Student: The target is the signal recognition particle 19 kDa protein from an Archaeoglobi archaeon: MSEMIVYPAYIDATLKKSEGRYIAKRHAVPDPTVEEMMRAAENLGILIEVEREKAYPRQWWKKGRLRVKKTKSKGVVLREIAEEIRKMRAQRS

The starting binder is a nanobody, numbered sequentially along its chain: QVQLVESGGGLVQVGGSLRLSCVVSGSISDFFTMGWYRQAPGKRREMVADISSRLIKDYAGSVKGRFTISRDNAKKTSYLQMNNVKPEDTGVYYCRLLSFGTYWGQGTQVTVSS

The predicted pose of the binder on its target:
Amino acid sequence: MSEMIVYPAYIDATLKKSEGRYIAKRHAVPDPTVEEMMRAAENLGILIEVEREKAYPRQWWKKGRLRVKKTKSKGVVLREIAEEIRKMRAQRS
Amino acid sequence: QVQLVESGGGLVQVGGSLRLSCVVSGSISDFFTMGWYRQAPGKRREMVADISSRLIKDYAGSVKGRFTISRDNAKKTSYLQMNNVKPEDTGVYYCRLLSFGTYWGQGTQVTVSS
């Protein structure tokens, strides 16, 4: 099984694609945290590692990235993580 | 302080079975993915099996159908049941715990002999 890196920017609805968002804004979530992403990927059974000191180059202040199993295409994996975060946030309300 | 202690390694005949255990000790609030990795001489450490907190299991292709991972959260323990072992299963087996960090055991040797 191959692996992929997931930065918060990839699924962040507050960013433009030129700023690092990978998926369409309608599928993204605003201001995702590494902790939310970690729990989401773990719930999906794809989390390999959390690298807390790594930051996306254009978001140096926003530390952390995930290493996940690439079980599906990059876009699909990212959308699933974002959807799981939305579910987690909805359950807290 | 978190420690992972593997047990159950040793010598096993080709086609035989062996069960590895990993007990987590110390203060830790969250048990996420538990897993087993192995390293043969001259090779990289590779994933063998893991099991998420929601009991979603994953296996390396080379062990699928022969090895089974399970966990007992009450005992803070993961298990790797190794059946129908082959010479290529020889190596040092490491327990891994993913929490808010990654923790590794010291490793236990498994040697498959003919």

How does it sit?

Tutor: Every structure and binding outcome here is a computer prediction, not a measurement. In CDR1 and CDR2, Phe32, Thr33 and Ser53 meet a target helix around Glu42, while Asp50 and Asp58 pair with target Lys69. CDR3 lies along target Leu47, Ile48 and Arg52. Each candidate is compared with its parent, the best design so far.

Student: One candidate changes aspartate 50 to glutamine, serine 53 to arginine, arginine 96 to tyrosine and leucine 98 to glutamine. The originals touch target Lys69, Glu42, Ile48 and Leu47, respectively. Does this undermine the parent?

Tutor: Yes, predicted binding falls sharply, and no reliable pose emerges. Disturbing so many contacts together leaves no single culprit.

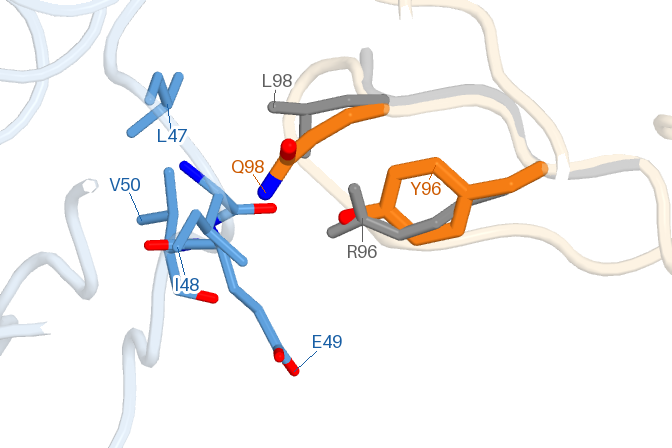
Binder leucine 98 to glutamine and arginine 96 to tyrosine, overlaid on the parent's pose near target Leu47 and Ile48, with old side chains gray, new ones orange and target residues blue. Dashes in these pictures mark polar contacts in a single prediction; the text counts only contacts that most of the models share.

Student: True or false: serine 29 to aspartate, lysine 57 to alanine and glycine 101 to aspartate, all at positions without steady contacts, would favor predicted binding.

Tutor: False; predicted binding is about the same, so the parent stays. Asp101 forms a salt bridge with target Arg52 and Phe31 gains helix packing, but Phe32 and Thr33 lose contacts, perhaps cancelling the benefit.

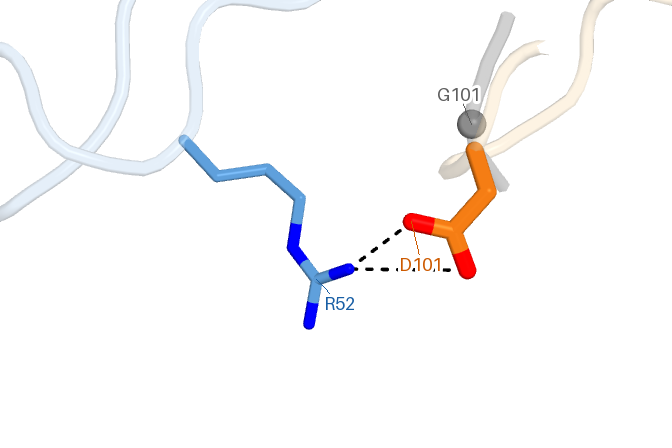
Binder glycine 101 to aspartate, with target Arg52.

Student: Take aspartate 30 to glutamate, threonine 33 to serine, serine 53 to glycine and arginine 54 to isoleucine. Asp30 grazes target Arg39, Thr33 and Ser53 hydrogen-bond to Glu42, and Arg54 rests against Asn43. Is predicted binding weaker or stronger?

Tutor: It is predicted to be much weaker, with no dependable pose. Glycine lacks a hydroxyl to offer target Glu42, which may contribute.

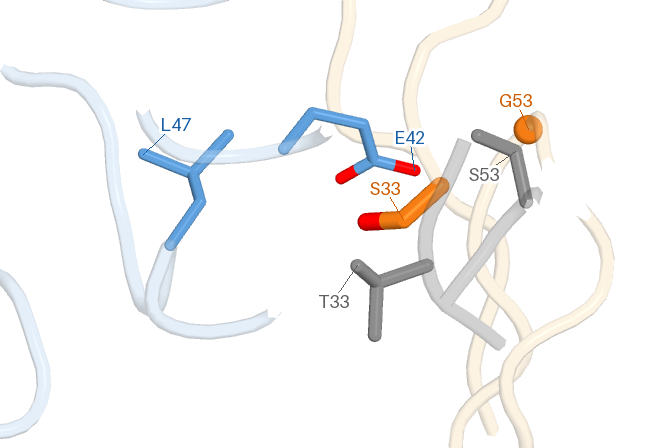
Binder serine 53 to glycine and threonine 33 to serine, with target Glu42 and Leu47.

Student: Does serine 29 to aspartate with aspartate 58 to asparagine hurt? Ser29 has no steady partner; Asp58 pairs with target Lys69.

Tutor: Yes, it hurts predicted binding. Asp29 finds no partner, and Asn58 merely leans on target Met1 and Lys69. Losing the charge pairing is the likely cost.

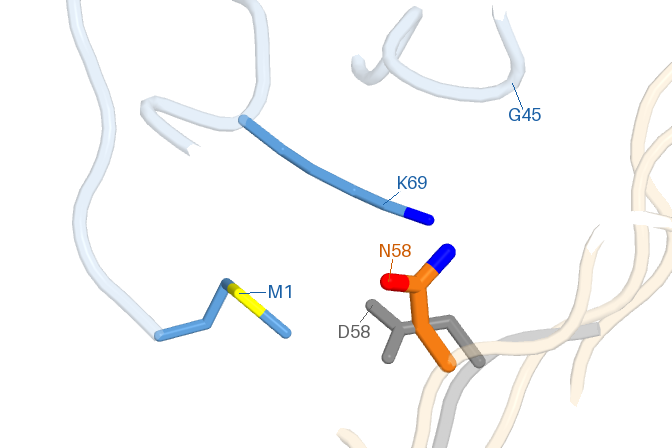
Binder aspartate 58 to asparagine, with target Met1, Gly45 and Lys69.

Student: Identify the impact of phenylalanine 32 to leucine and aspartate 50 to glycine. Phe32 covers target Met38, Arg39 and Glu42; Asp50 bridges to Lys69.

Tutor: Predicted binding strength decreases. Leu32 no longer reaches target Arg39, and Gly50 gives up the salt bridge. Either loss could matter.

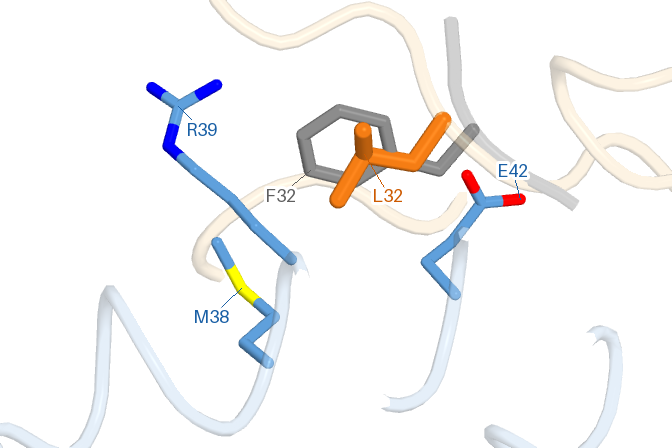
Binder phenylalanine 32 to leucine, with target Met38, Arg39 and Glu42.

Student: Do phenylalanine 32 to arginine, serine 52 to tyrosine and phenylalanine 100 to tryptophan undermine the parent? Both phenylalanines touch target Met38, and Ser52 brushes Glu42 and Gly45.

Tutor: Yes, severely in the prediction, and the pose becomes uncertain. Larger side chains may crowd the interface, and Arg32 could repel target Arg39.

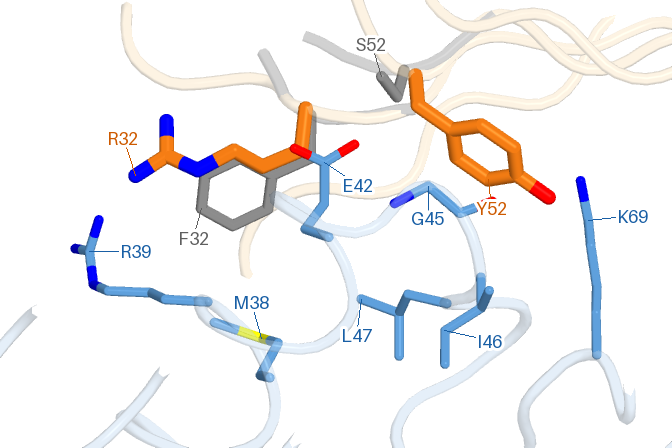
Binder phenylalanine 32 to arginine and serine 52 to tyrosine, overlaid on the parent's pose near target Arg39, Glu42 and Gly45.

Student: True or false: threonine 33 to glutamate and aspartate 50 to tyrosine, replacing partners of target Glu42 and Lys69, would favor predicted binding.

Tutor: False; they are predicted to disfavor it strongly, leaving no trustworthy pose. Plausibly, Glu33 brings like charges together, while tyrosine cannot balance the lysine's charge.

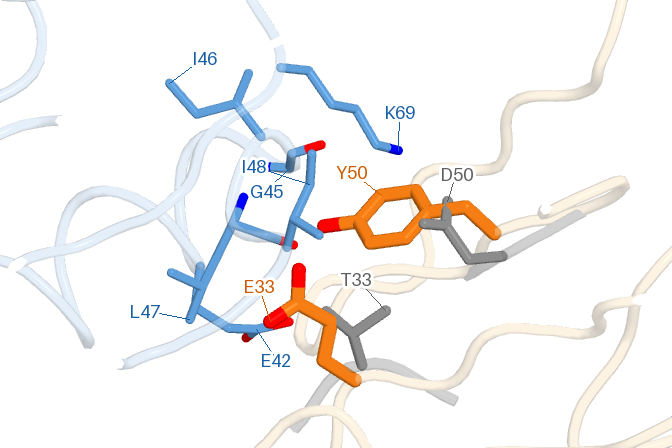
Binder threonine 33 to glutamate and aspartate 50 to tyrosine, overlaid on the parent's pose near target Glu42 and Lys69.

Student: With threonine 33 to arginine and arginine 96 to phenylalanine, is the candidate predicted to bind weaker or stronger? The originals hydrogen-bond to target Glu42 and the Ile48 backbone.

Tutor: Predicted binding is far weaker, with no settled pose. Arginine complements glutamate but may be too long here, and phenylalanine's ring cannot replace the backbone bond.

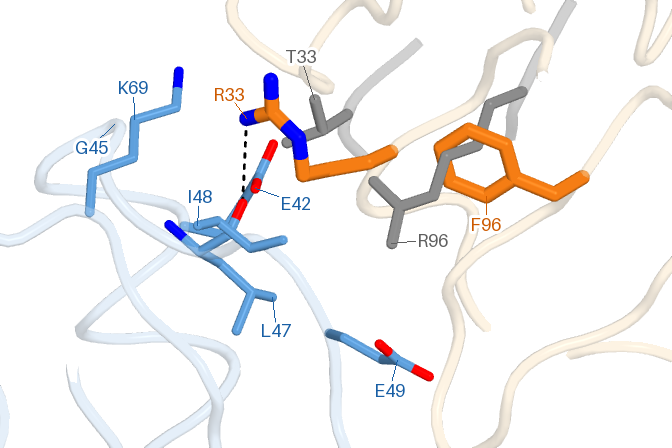
Binder threonine 33 to arginine and arginine 96 to phenylalanine, with target Glu42 and Ile48.

Student: Does serine 29 to aspartate with aspartate 30 to glycine hurt? Only Asp30 touches the target, faintly, at Arg39.

Tutor: No, it helps predicted binding, and this becomes the parent. Neither new residue makes a steady contact, so contacts don't explain it. Glycine might let CDR1 bend more comfortably.

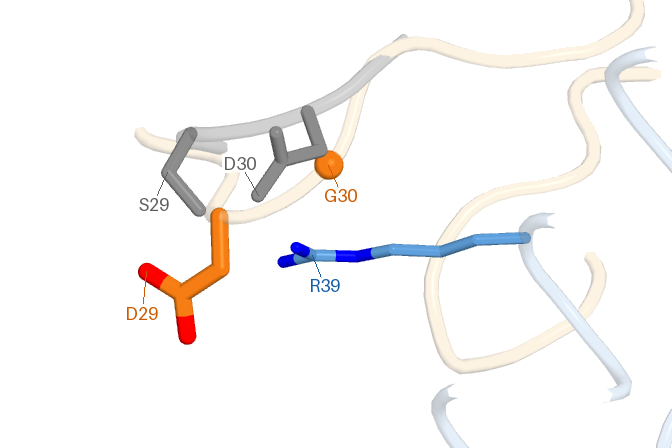
Binder aspartate 30 to glycine and serine 29 to aspartate, with target Arg39.

Student: Identify the impact of phenylalanine 32 to tyrosine, serine 53 to threonine and phenylalanine 100 to leucine. Phe32 touches target Met38 and Glu42, Ser53 bonds to Glu42, and Phe100 meets Met38 and Arg52.

Tutor: Predicted binding strength decreases. Thr53 keeps its bonds and Leu100 makes a backbone bond with target Arg52, but Thr33 loses its backbone bond and neither Tyr32 nor Leu100 covers Met38. Thinner helix packing may be responsible.

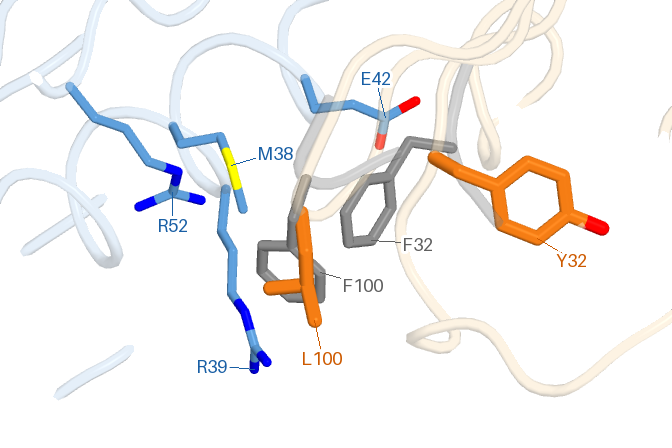
Binder phenylalanine 100 to leucine and phenylalanine 32 to tyrosine, with target Met38, Glu42 and Arg52.

Student: Do aspartate 50 to tyrosine, arginine 54 to glutamate and leucine 98 to phenylalanine undermine the parent? Asp50 pairs with target Lys69, Arg54 now pairs with Glu84, and Leu98 touches Leu47.

Tutor: Yes, predicted binding drops steeply, without a credible pose. Both charge pairings are probably lost, and Glu54 may repel target Glu84.

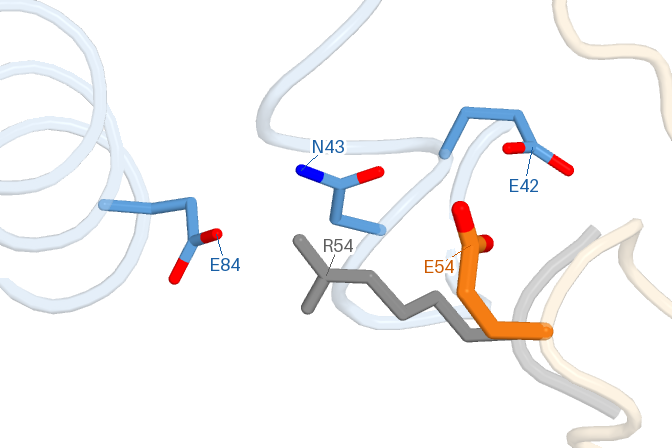
Binder arginine 54 to glutamate, overlaid on the parent's pose near target Asn43 and Glu84.

Student: True or false: serine 53 to threonine and aspartate 58 to asparagine, at the contacts with target Glu42 and Lys69, would favor predicted binding.

Tutor: False; they are expected to disfavor it greatly. Thr53 preserves its bonds, while Asn58 trades the salt bridge for a bond to the target's Gly45 backbone. Both Asn58 candidates lose, suggesting the charge matters.

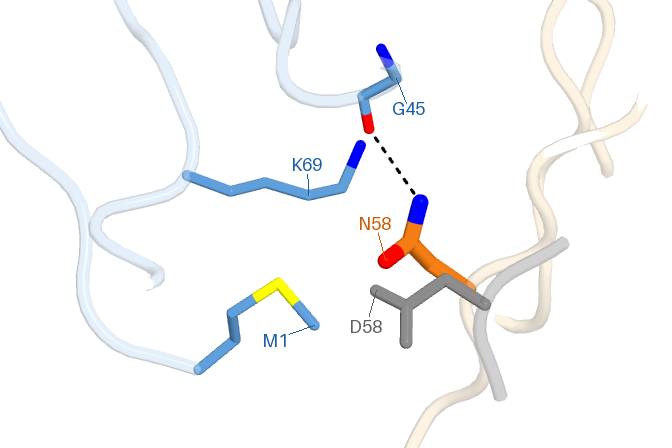
Binder aspartate 58 to asparagine, with target Gly45 and Lys69.

Student: Is predicted binding weaker or stronger with arginine 54 to leucine and arginine 96 to glutamate? Those arginines engage target Asn43 and Glu84, and the Ile48 backbone, respectively.

Tutor: It is expected to be much weaker, and no convincing pose appears. Removing positive charges near target Glu84 and Glu49 probably spoils the electrostatic match.

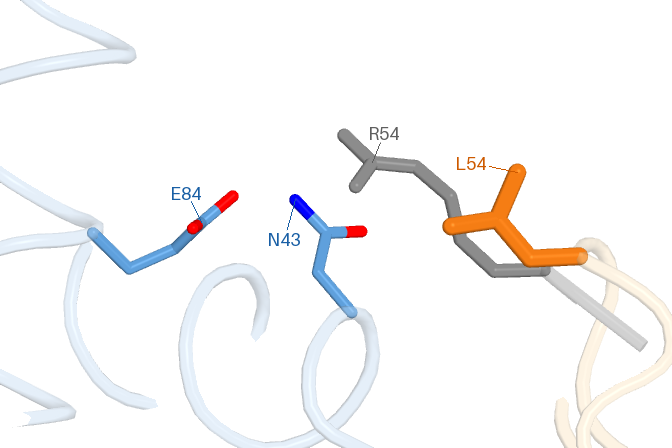
Binder arginine 54 to leucine, overlaid on the parent's pose near target Asn43 and Glu84.

Student: Do phenylalanine 31 to valine, phenylalanine 100 to leucine and glycine 101 to aspartate hurt? Only Phe100 has steady contacts, with target Met38 and Arg52.

Tutor: No, they help predicted binding, giving a new parent. Val31 settles against target Arg39 and Glu42 as Phe32 withdraws, and Leu100 reaches Glu35, Met38 and Arg52. Asp101 pairs with target Arg52, and Asp29 with Arg39. Leu100 and Asp101 each appeared earlier without a gain, so the combination may be what counts.

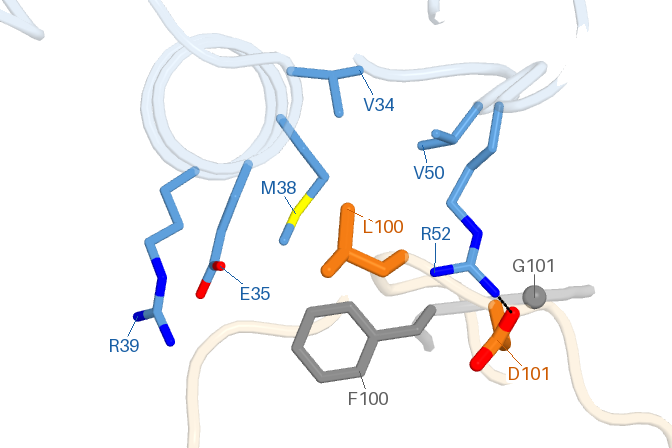
Binder phenylalanine 100 to leucine and glycine 101 to aspartate, with target Glu35, Met38 and Arg52.

Student: Identify the impact of serine 52 to asparagine and lysine 57 to alanine. Ser52 skims target Glu42 and Gly45; Lys57 has no steady partner.

Tutor: Predicted binding strength decreases. Asn52 bonds to the target's Glu42 backbone, but Ile56 comes off Leu44 and Gly45. The larger asparagine may be displacing CDR2.

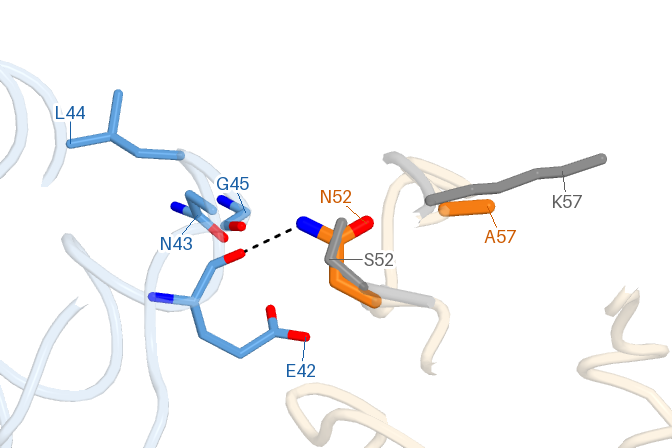
Binder serine 52 to asparagine and lysine 57 to alanine, with target Glu42, Leu44 and Gly45.

Student: Do phenylalanine 32 to tyrosine, methionine 34 to leucine, serine 53 to threonine and leucine 98 to valine undermine the parent? Phe32 grazes target Glu42, Ser53 bonds to it, Met34 has no steady partner, and Leu98 spans target Leu47 through Glu49.

Tutor: No, they are predicted to build on it, and are carried forward. Tyr32, Leu34 and Thr53 behave like their predecessors, though Thr33 loses its backbone bond. Val98 touches only target Leu47, perhaps making room for Arg96's new salt bridge with target Glu49.

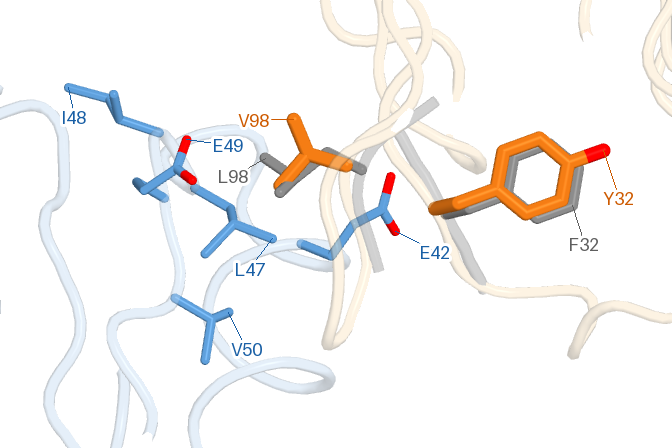
Binder leucine 98 to valine and phenylalanine 32 to tyrosine, with target Glu42, Leu47 and Glu49.

Student: True or false: aspartate 50 to glutamate, threonine 53 to glutamate, arginine 54 to asparagine and aspartate 101 to threonine would favor predicted binding. The originals engage target Lys69, Glu42, Glu84 and Arg52, respectively.

Tutor: False; predicted binding is far poorer, with no reliable pose. Glu53 may repel target Glu42, while Asn54 and Thr101 lack the charge for salt bridges.

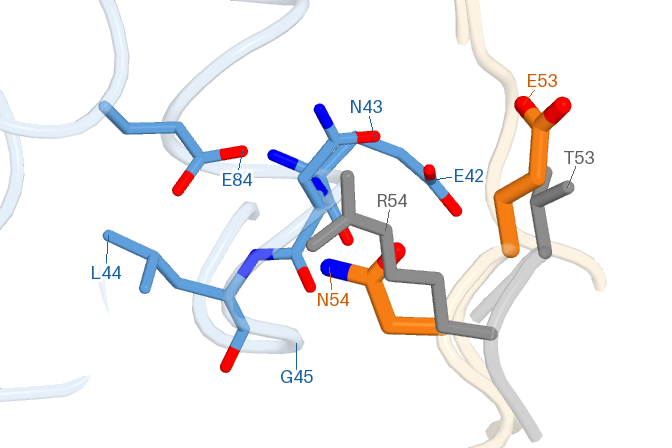
Binder arginine 54 to asparagine and threonine 53 to glutamate, overlaid on the parent's pose near target Glu42 and Glu84.

Student: Which design is best overall?

Tutor: The one carrying Asp29, Gly30, Val31, Tyr32, Leu34, Thr53, Val98, Leu100 and Asp101, predicted to bind far better than the start: QVQLVESGGGLVQVGGSLRLSCVVSGSIDGVYTLGWYRQAPGKRREMVADISTRLIKDYAGSVKGRFTISRDNAKKTSYLQMNNVKPEDTGVYYCRLVSLDTYWGQGTQVTVSS

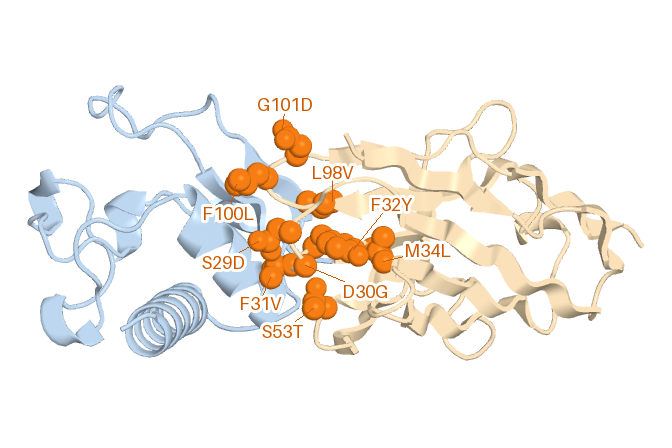
The final complex, target pale blue and binder pale orange, with side chains that differ from the start as orange spheres.

Student: What does this target want from a binder?

Tutor: The predictions favor small hydroxyl side chains at binder positions 33 and 53 for target Glu42. They favor aspartates at 50 and 58 for Lys69, at 29 for Arg39 and at 101 for Arg52, with arginines at 54 for Glu84 and at 96 for Ile48 and Glu49. Aliphatic side chains at 31, 56, 98 and 100 supply packing.

They disfavor neutralizing those charge pairs, placing charged residues at 33 or 53, and enlarging Ser52. Since substitutions come in groups, these preferences remain inferences.